Client: The site that interests me has a methionine on a helix, flanked by charged residues. The target is a CbiX/SirB N-terminal domain-containing protein from Gammaproteobacteria.

Its sequence: MKSLVIVAHGSRRQASNEEVKVLAAKVEQHLPSGFSGVKVAFLELASPSIEATIDACYEEGASEVVVLPYFLSEGTHVAKDVPSEVGKAMDKWPDKKIDIVPHIGSLDSMIDLILSVCTTAD

My starting nanobody: QVQLQESGGGLVQAGGSLRLSCAASRSISWLLYTNWYRQPPGMQRELVATITYNDRTEYADSVKGRFTISRDRARNTVYLQMNSLKPEDTGVYYCNAERYESKGGKEYNYWGQGTQVTVSS

The predicted pose of the binder on its target:
Amino acid sequence: MKSLVIVAHGSRRQASNEEVKVLAAKVEQHLPSGFSGVKVAFLELASPSIEATIDACYEEGASEVVVLPYFLSEGTHVAKDVPSEVGKAMDKWPDKKIDIVPHIGSLDSMIDLILSVCTTAD
Amino acid sequence: QVQLQESGGGLVQAGGSLRLSCAASRSISWLLYTNWYRQPPGMQRELVATITYNDRTEYADSVKGRFTISRDRARNTVYLQMNSLKPEDTGVYYCNAERYESKGGKEYNYWGQGTQVTVSS
């Protein structure tokens, strides 16, 4: 079973961190076959950390973790810091599988999401 | 710890194709870069191709358009498809994976043992 980890930057503004957690809870309600849960991790300024979150996934019995960087663009955090933080967990879990997928801002579905603003009808 | 093993080298005539494989002992899609290097006879090892953890690719000018790096995440394997091979492509090809740790600035490199590619005219 796979776990999804949504990685946000983190903020001193707690409301920002809670917004990501609310999103994750909604995503969890629609998970496809093969996924058992969604967790949120923060790169900085908030808990839990990326390392602690991945540890929790494996401790709860996940065989694989999928990491989604919740960033609009590829800055230094996406390019280097997220894989660096993931590595800390993977040192402890040599037999577990992990994938870091492209950041959310780079997904083809982002095109459709943006265009939906242009066609929001009711 | 990551162990890398190359395969797929051999003797091929100019204009031919080979596909190299780099099998990893564990999941490596979280490592910053996975690279192919080559060492021509009597020369220094040189970077040939790079793939990032998020599938961005870069190539040395001498191989652009002829070589393609790719990965199979399920099999923990990175490939180098080599087309239109030239005698100048002769050398030992090494798989290399790079890990970067932001705190402390630590860099780790993992190397395979290499596989021989010989391109005859």

Consultant: Nothing here is measured in a lab: the structures are predicted, and each effect is judged from the computed interface. Numbering runs sequentially along each chain, not by an antibody scheme.

Client: In the binder's CDR2, Arg56 lies against target Glu74 and forms a salt bridge. What does Arg56Lys do?

Consultant: The modelled interaction is essentially unchanged. Lysine keeps the bridge, so either positive side chain seems adequate here. Arg56 stays.

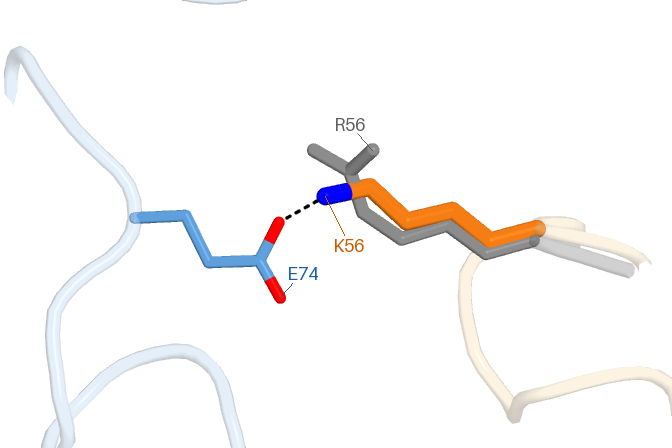
Arg56Lys beside target Glu74, with the old side chain gray, the new one orange and the target blue. Here and below, any dashes link polar atoms that lie close in one sampled model; a bond that most other predictions lack is treated as absent in the text.

Client: Binder Asn54 hydrogen-bonds to that same glutamate. What about Asn54Asp?

Consultant: It is predicted to boost binding and becomes the running best. Aspartate rests against target Pro102, and binder Tyr53 shifts its hydrogen bond from the target backbone at Val78 to Ala79. These adjustments may outweigh having a negative charge near Glu74.

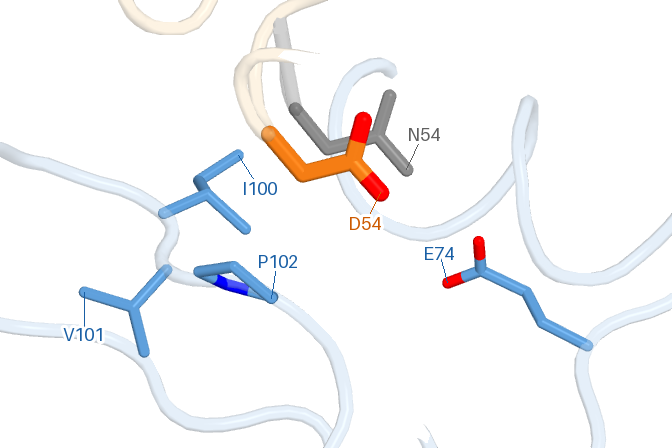
Asn54Asp with target Glu74 and Pro102.

Client: In CDR3, Ser102 hydrogen-bonds to target Asp81 and Ser84, while Lys103 has no stable partner. And Ser102Arg with Lys103Asp?

Consultant: The modelled interaction gets stronger, and both carry forward. Arg102 keeps the backbone bond to Ser84 and forms salt bridges with target Glu44, Asp81 and Glu85. Asp103 pairs with target Lys88, though it also sits near Glu85. Better charge matching probably helps, but neither substitution can be credited alone.

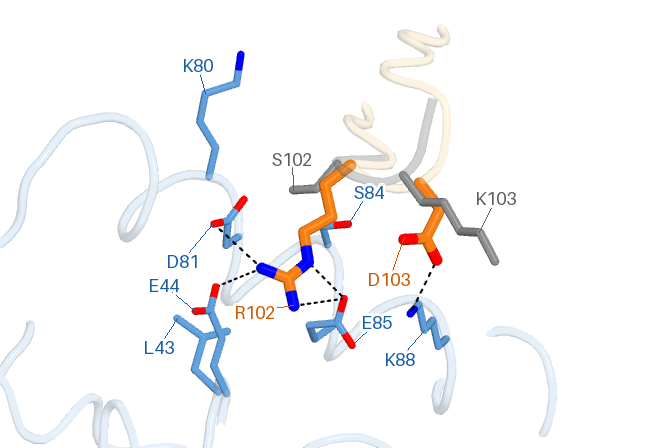
Ser102Arg and Lys103Asp with target Glu44, Asp81, Glu85 and Lys88.

Client: Besides its backbone bond, Tyr53 in CDR2 lies against target Ala79, Pro83 and Ile100. How does Tyr53Arg fare?

Consultant: This variant is expected to be a weaker binder. Arginine touches Pro83 and bonds to the target's Val78 backbone, but leaves Ala79 and Ile100. A ring probably covers this nonpolar patch better.

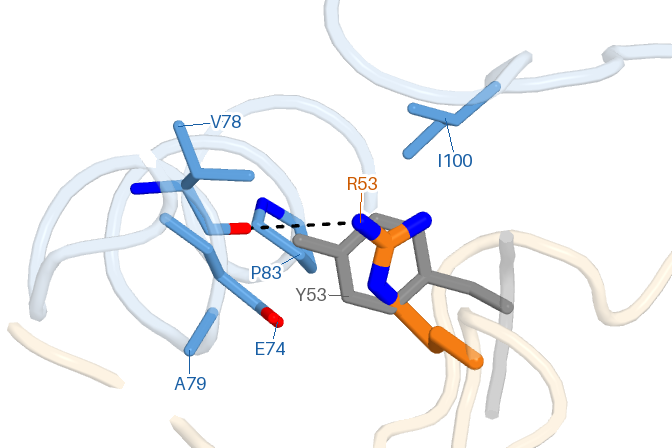
Tyr53Arg with target Val78, Ala79, Pro83 and Ile100.

Client: Leu32 in CDR1 touches target Lys80, and Arg99 in CDR3 pairs with target Asp91. What of Leu32Ser with Arg99Gln?

Consultant: Together they are predicted to diminish binding sharply. No reliable bound arrangement emerges, so the cause could be lost packing, the lost charge, or both.

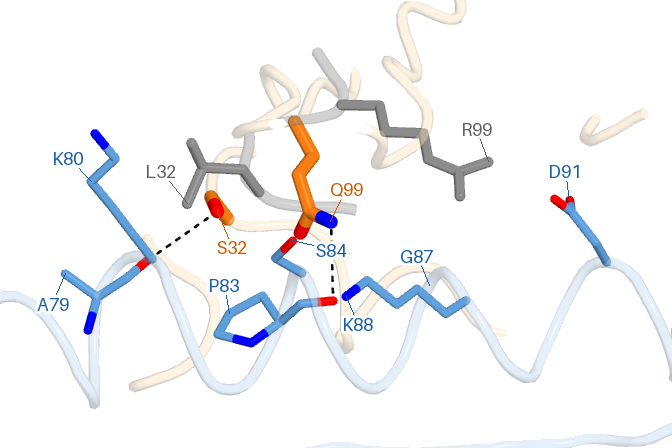
Leu32Ser and Arg99Gln with target Lys80 and Asp91.

Client: Tyr100 in CDR3 also touches target Lys80, along with Ser84. Suppose Leu32Ile comes with Tyr100His?

Consultant: The modelled interaction gets much weaker, and the nanobody's placement becomes uncertain. Side-chain shape around Lys80 may matter, though the two effects cannot be separated.

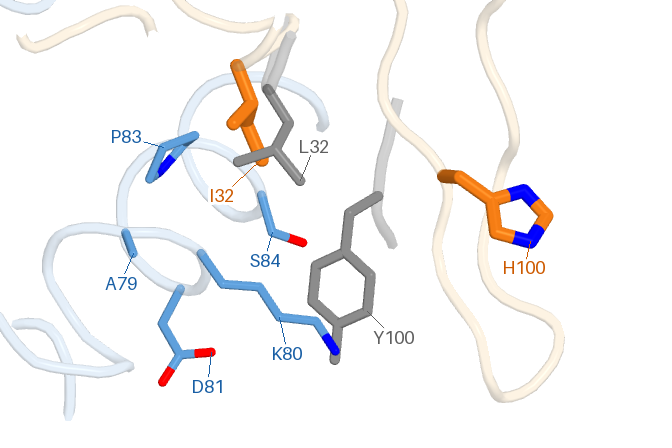
Leu32Ile and Tyr100His with target Lys80 and Ser84.

Client: Tyr33 in CDR1 makes no consistent target contact. What about Tyr33Ala?

Consultant: Predicted binding holds level. Alanine makes none either, suggesting the ring adds little to the interface. The running best keeps tyrosine.

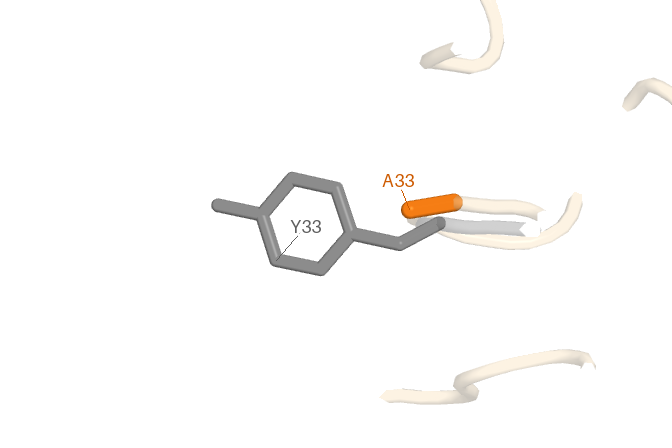
Tyr33Ala, with no target residue near enough to draw.

Client: Ser29 in CDR1 hydrogen-bonds to the backbone of target Ile98. And Ser29Asp?

Consultant: A weaker binder is expected. Aspartate only grazes Ile98, and binder Tyr53 loses its packing against target Ala79. The small hydroxyl probably suits this backbone because it can donate a hydrogen bond, which a carboxylate cannot.

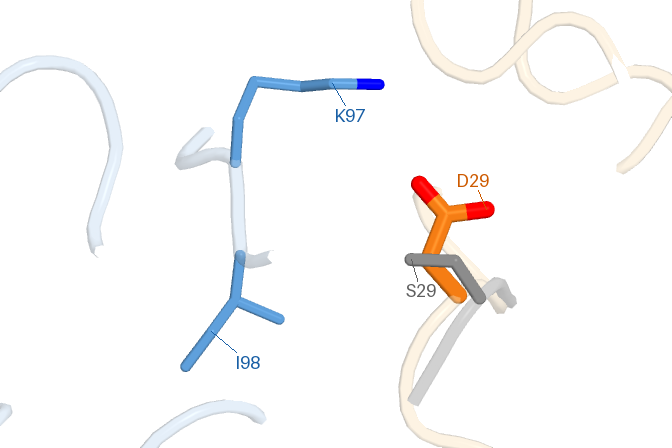
Ser29Asp with target Lys97 and Ile98.

Client: Asp55 in CDR2 has no regular partner on the target. What does Asp55Gly do?

Consultant: It is predicted to boost binding and joins the running best. Glycine has no partner either, so contacts don't explain this. It might ease the loop's turn or remove unfavorable charge.

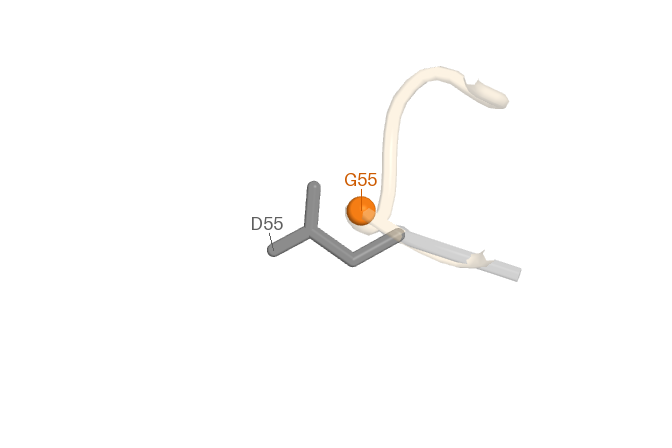
Asp55Gly, with no target residue within drawing range.

Client: Trp30 in CDR1 nestles against target Val86, Gly87, Met90 and Ile98, and binder Asp103 pairs with target Lys88. How about Trp30Met with Asp103Glu?

Consultant: The modelled interaction gets far weaker. Glutamate keeps the bridge, but methionine retains only Met90, and new packing by binder Ser29 and Leu32 doesn't compensate. Losing the broad ring is the likelier cause, though it isn't isolated.

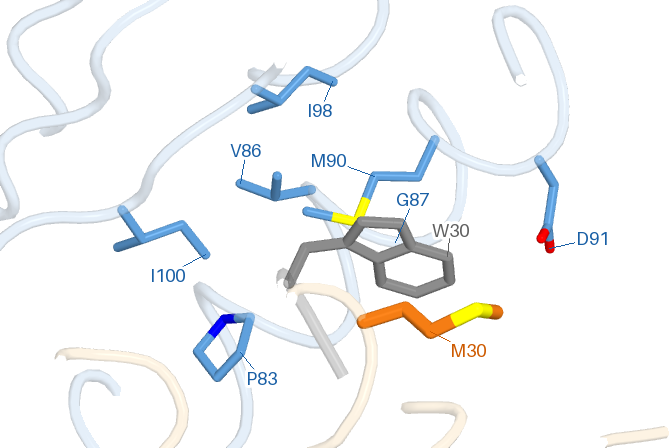
Trp30Met with target Val86, Gly87, Met90 and Ile98.

Client: Binder Arg56 now only brushes target Glu74. What does Arg56Lys do in this setting?

Consultant: Here it is predicted to diminish binding. Lysine bridges to Glu74 and the framework gains hydrogen bonds to target Lys97, while binder Arg102 loses packing against target Ser84 and Glu85. The cause is unclear, but a substitution's effect can evidently depend on the surrounding sequence.

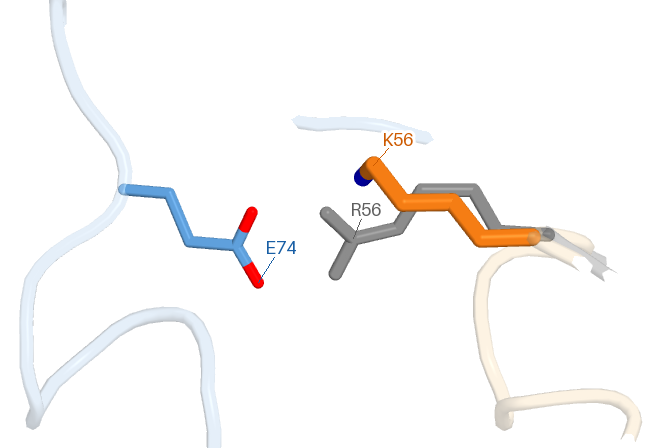
Arg56Lys next to target Glu74.

Client: Ser27 in CDR1 skims target Pro94 and Lys96, and binder Asp54 rests on target Pro102. And Ser27Met with Asp54Leu?

Consultant: That is expected to be a much weaker binder. Methionine meets target Lys97, leucine trades Pro102 for Glu74, and binder Tyr53's bond returns to target Val78. Undoing the CDR2 arrangement may contribute, but either substitution could be responsible.

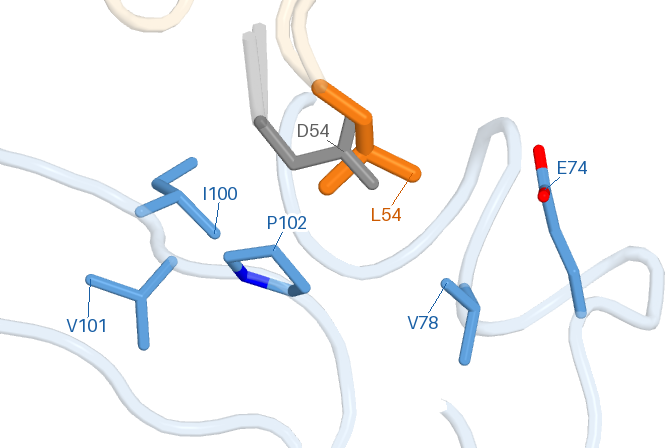
Asp54Leu with target Glu74, Val78 and Pro102.

Client: What about Thr52Ser, at a CDR2 position without lasting target contact?

Consultant: The modelled interaction stays about the same. Serine doesn't engage the target either, which probably explains it. Thr52 remains.

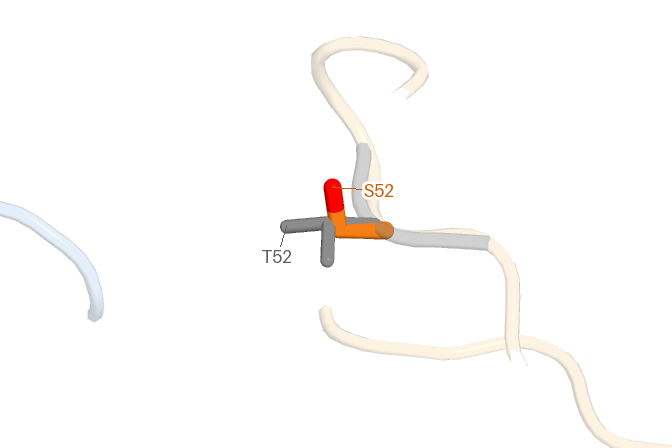
Thr52Ser, with no target residue close enough to show.

Client: Binder Tyr100 lies against target Lys80 and Ser84, and its backbone bonds to Ser84. What happens with Tyr100Asp?

Consultant: It is predicted to diminish binding greatly. Aspartate hardly reaches Lys80, and binder Arg102 loses its bridge to target Glu44, though new hydrogen bonds form elsewhere. The ring likely supplies packing and helps position CDR3.

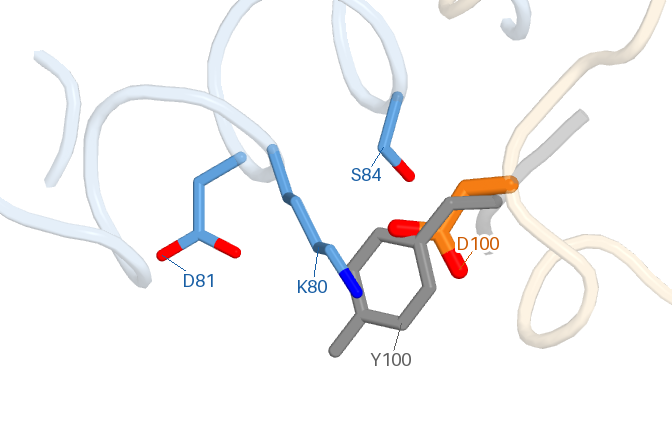
Tyr100Asp with target Lys80, Asp81 and Ser84.

Client: Take binder Ser27, skimming target Pro94 and Lys96, and Ser29, bonded to target Ile98. How does Ser27Val with Ser29Thr do?

Consultant: A far weaker binder is expected, with no dependable placement on the target. Branched side chains may crowd this part of CDR1, but there are no contacts to confirm that.

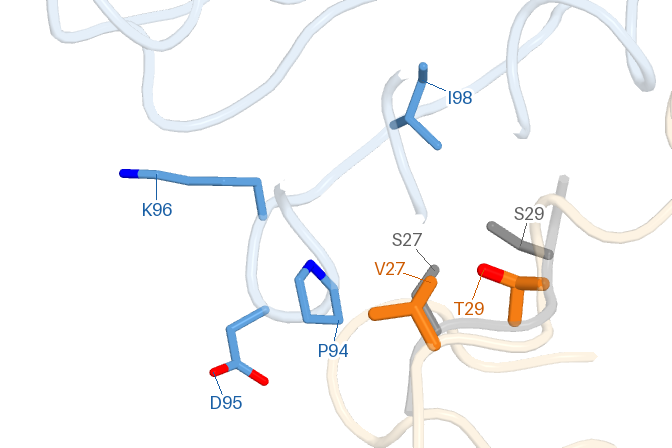
Ser27Val and Ser29Thr laid onto the earlier design's pose, with target Pro94, Lys96 and Ile98.

Client: Binder Tyr53 covers the target's patch around Pro83, and Arg102 bridges its acidic cluster. What of Tyr53Ile with Arg102Tyr?

Consultant: The modelled interaction gets much weaker, and the complex is too uncertain to read. Losing aromatic coverage at one position and positive charge at the other could both matter.

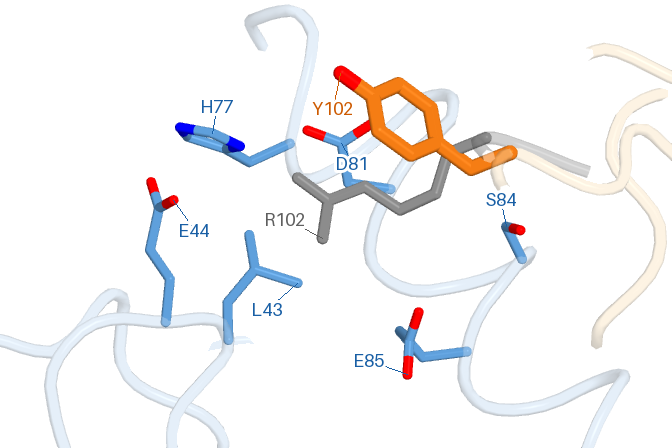
Arg102Tyr with target Glu44, Asp81 and Glu85.

Client: Asn109 in CDR3 has no persistent target contact. And Asn109His?

Consultant: Little changes in predicted binding, so Asn109 stays. Histidine finds no partner either. Binder Arg102 loses packing against target Ser84 and Glu85, suggesting that this packing is dispensable.

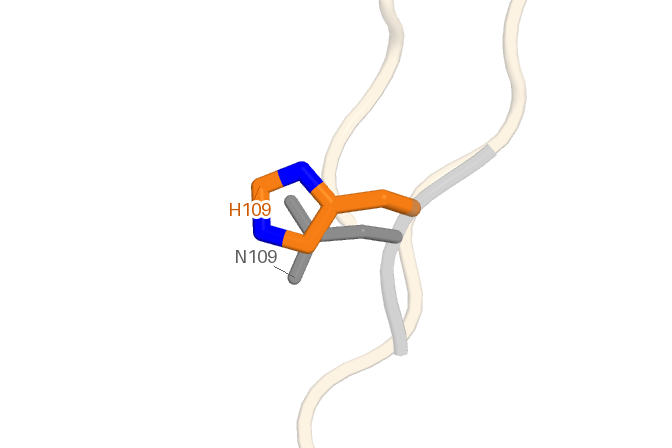
Asn109His, with no target residue near enough to appear.

Client: Binder Trp30 sits against target Met90 and its neighbors, and Tyr100 against target Lys80 and Ser84. What about Trp30Lys with Tyr100Asn?

Consultant: The pair is predicted to diminish binding severely, leaving no trustworthy bound structure. Replacing both rings with polar side chains probably strips away important packing, though their shares are unknown.

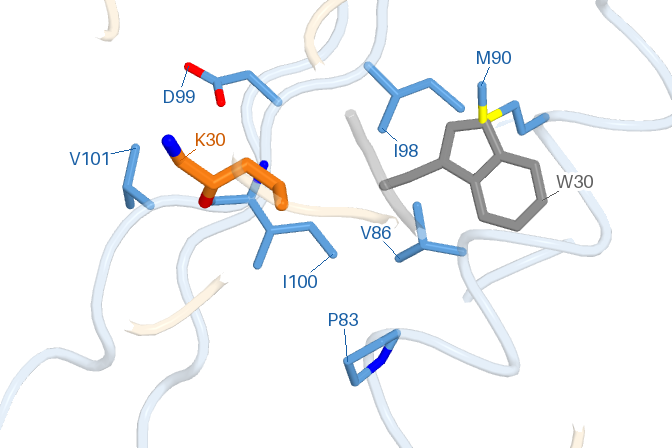
Trp30Lys with target Val86, Met90 and Ile98.

Client: Which design is best overall?

Consultant: The one carrying Asn54Asp, Asp55Gly, Ser102Arg and Lys103Asp. It is expected to be a much stronger binder than the start, and its interface is confidently predicted.

Its sequence: QVQLQESGGGLVQAGGSLRLSCAASRSISWLLYTNWYRQPPGMQRELVATITYDGRTEYADSVKGRFTISRDRARNTVYLQMNSLKPEDTGVYYCNAERYERDGGKEYNYWGQGTQVTVSS

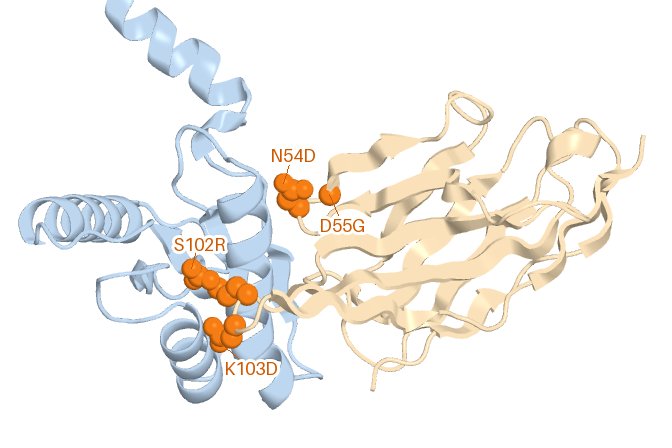
The final complex, with the target pale blue, the binder pale orange and side chains that differ from the start as orange spheres.

Client: So what does this target want from a binder?

Consultant: The predictions favor aromatic packing: binder Trp30 against target Val86, Gly87, Met90 and Ile98, binder Tyr53 against target Ala79, Pro83 and Ile100, and binder Tyr100 against target Lys80 and Ser84. Single substitutions support both tyrosines, while the case for Trp30 rests on paired ones.

They also favor matched charges in CDR3, with Arg102 facing target Glu44, Asp81 and Glu85 and Asp103 facing target Lys88, supported as a pair. Elsewhere on the binder, they favor a small hydroxyl at 29 for the target's Ile98 backbone, aspartate at 54 and glycine at 55. Arg56 is best retained, as are Ser27, Leu32 and Arg99, though those three change only alongside other substitutions.

By the same predictions, avoid swapping the interface rings for charged or smaller side chains, putting an acid at 29, or enlarging Ser27 and Ser29 together.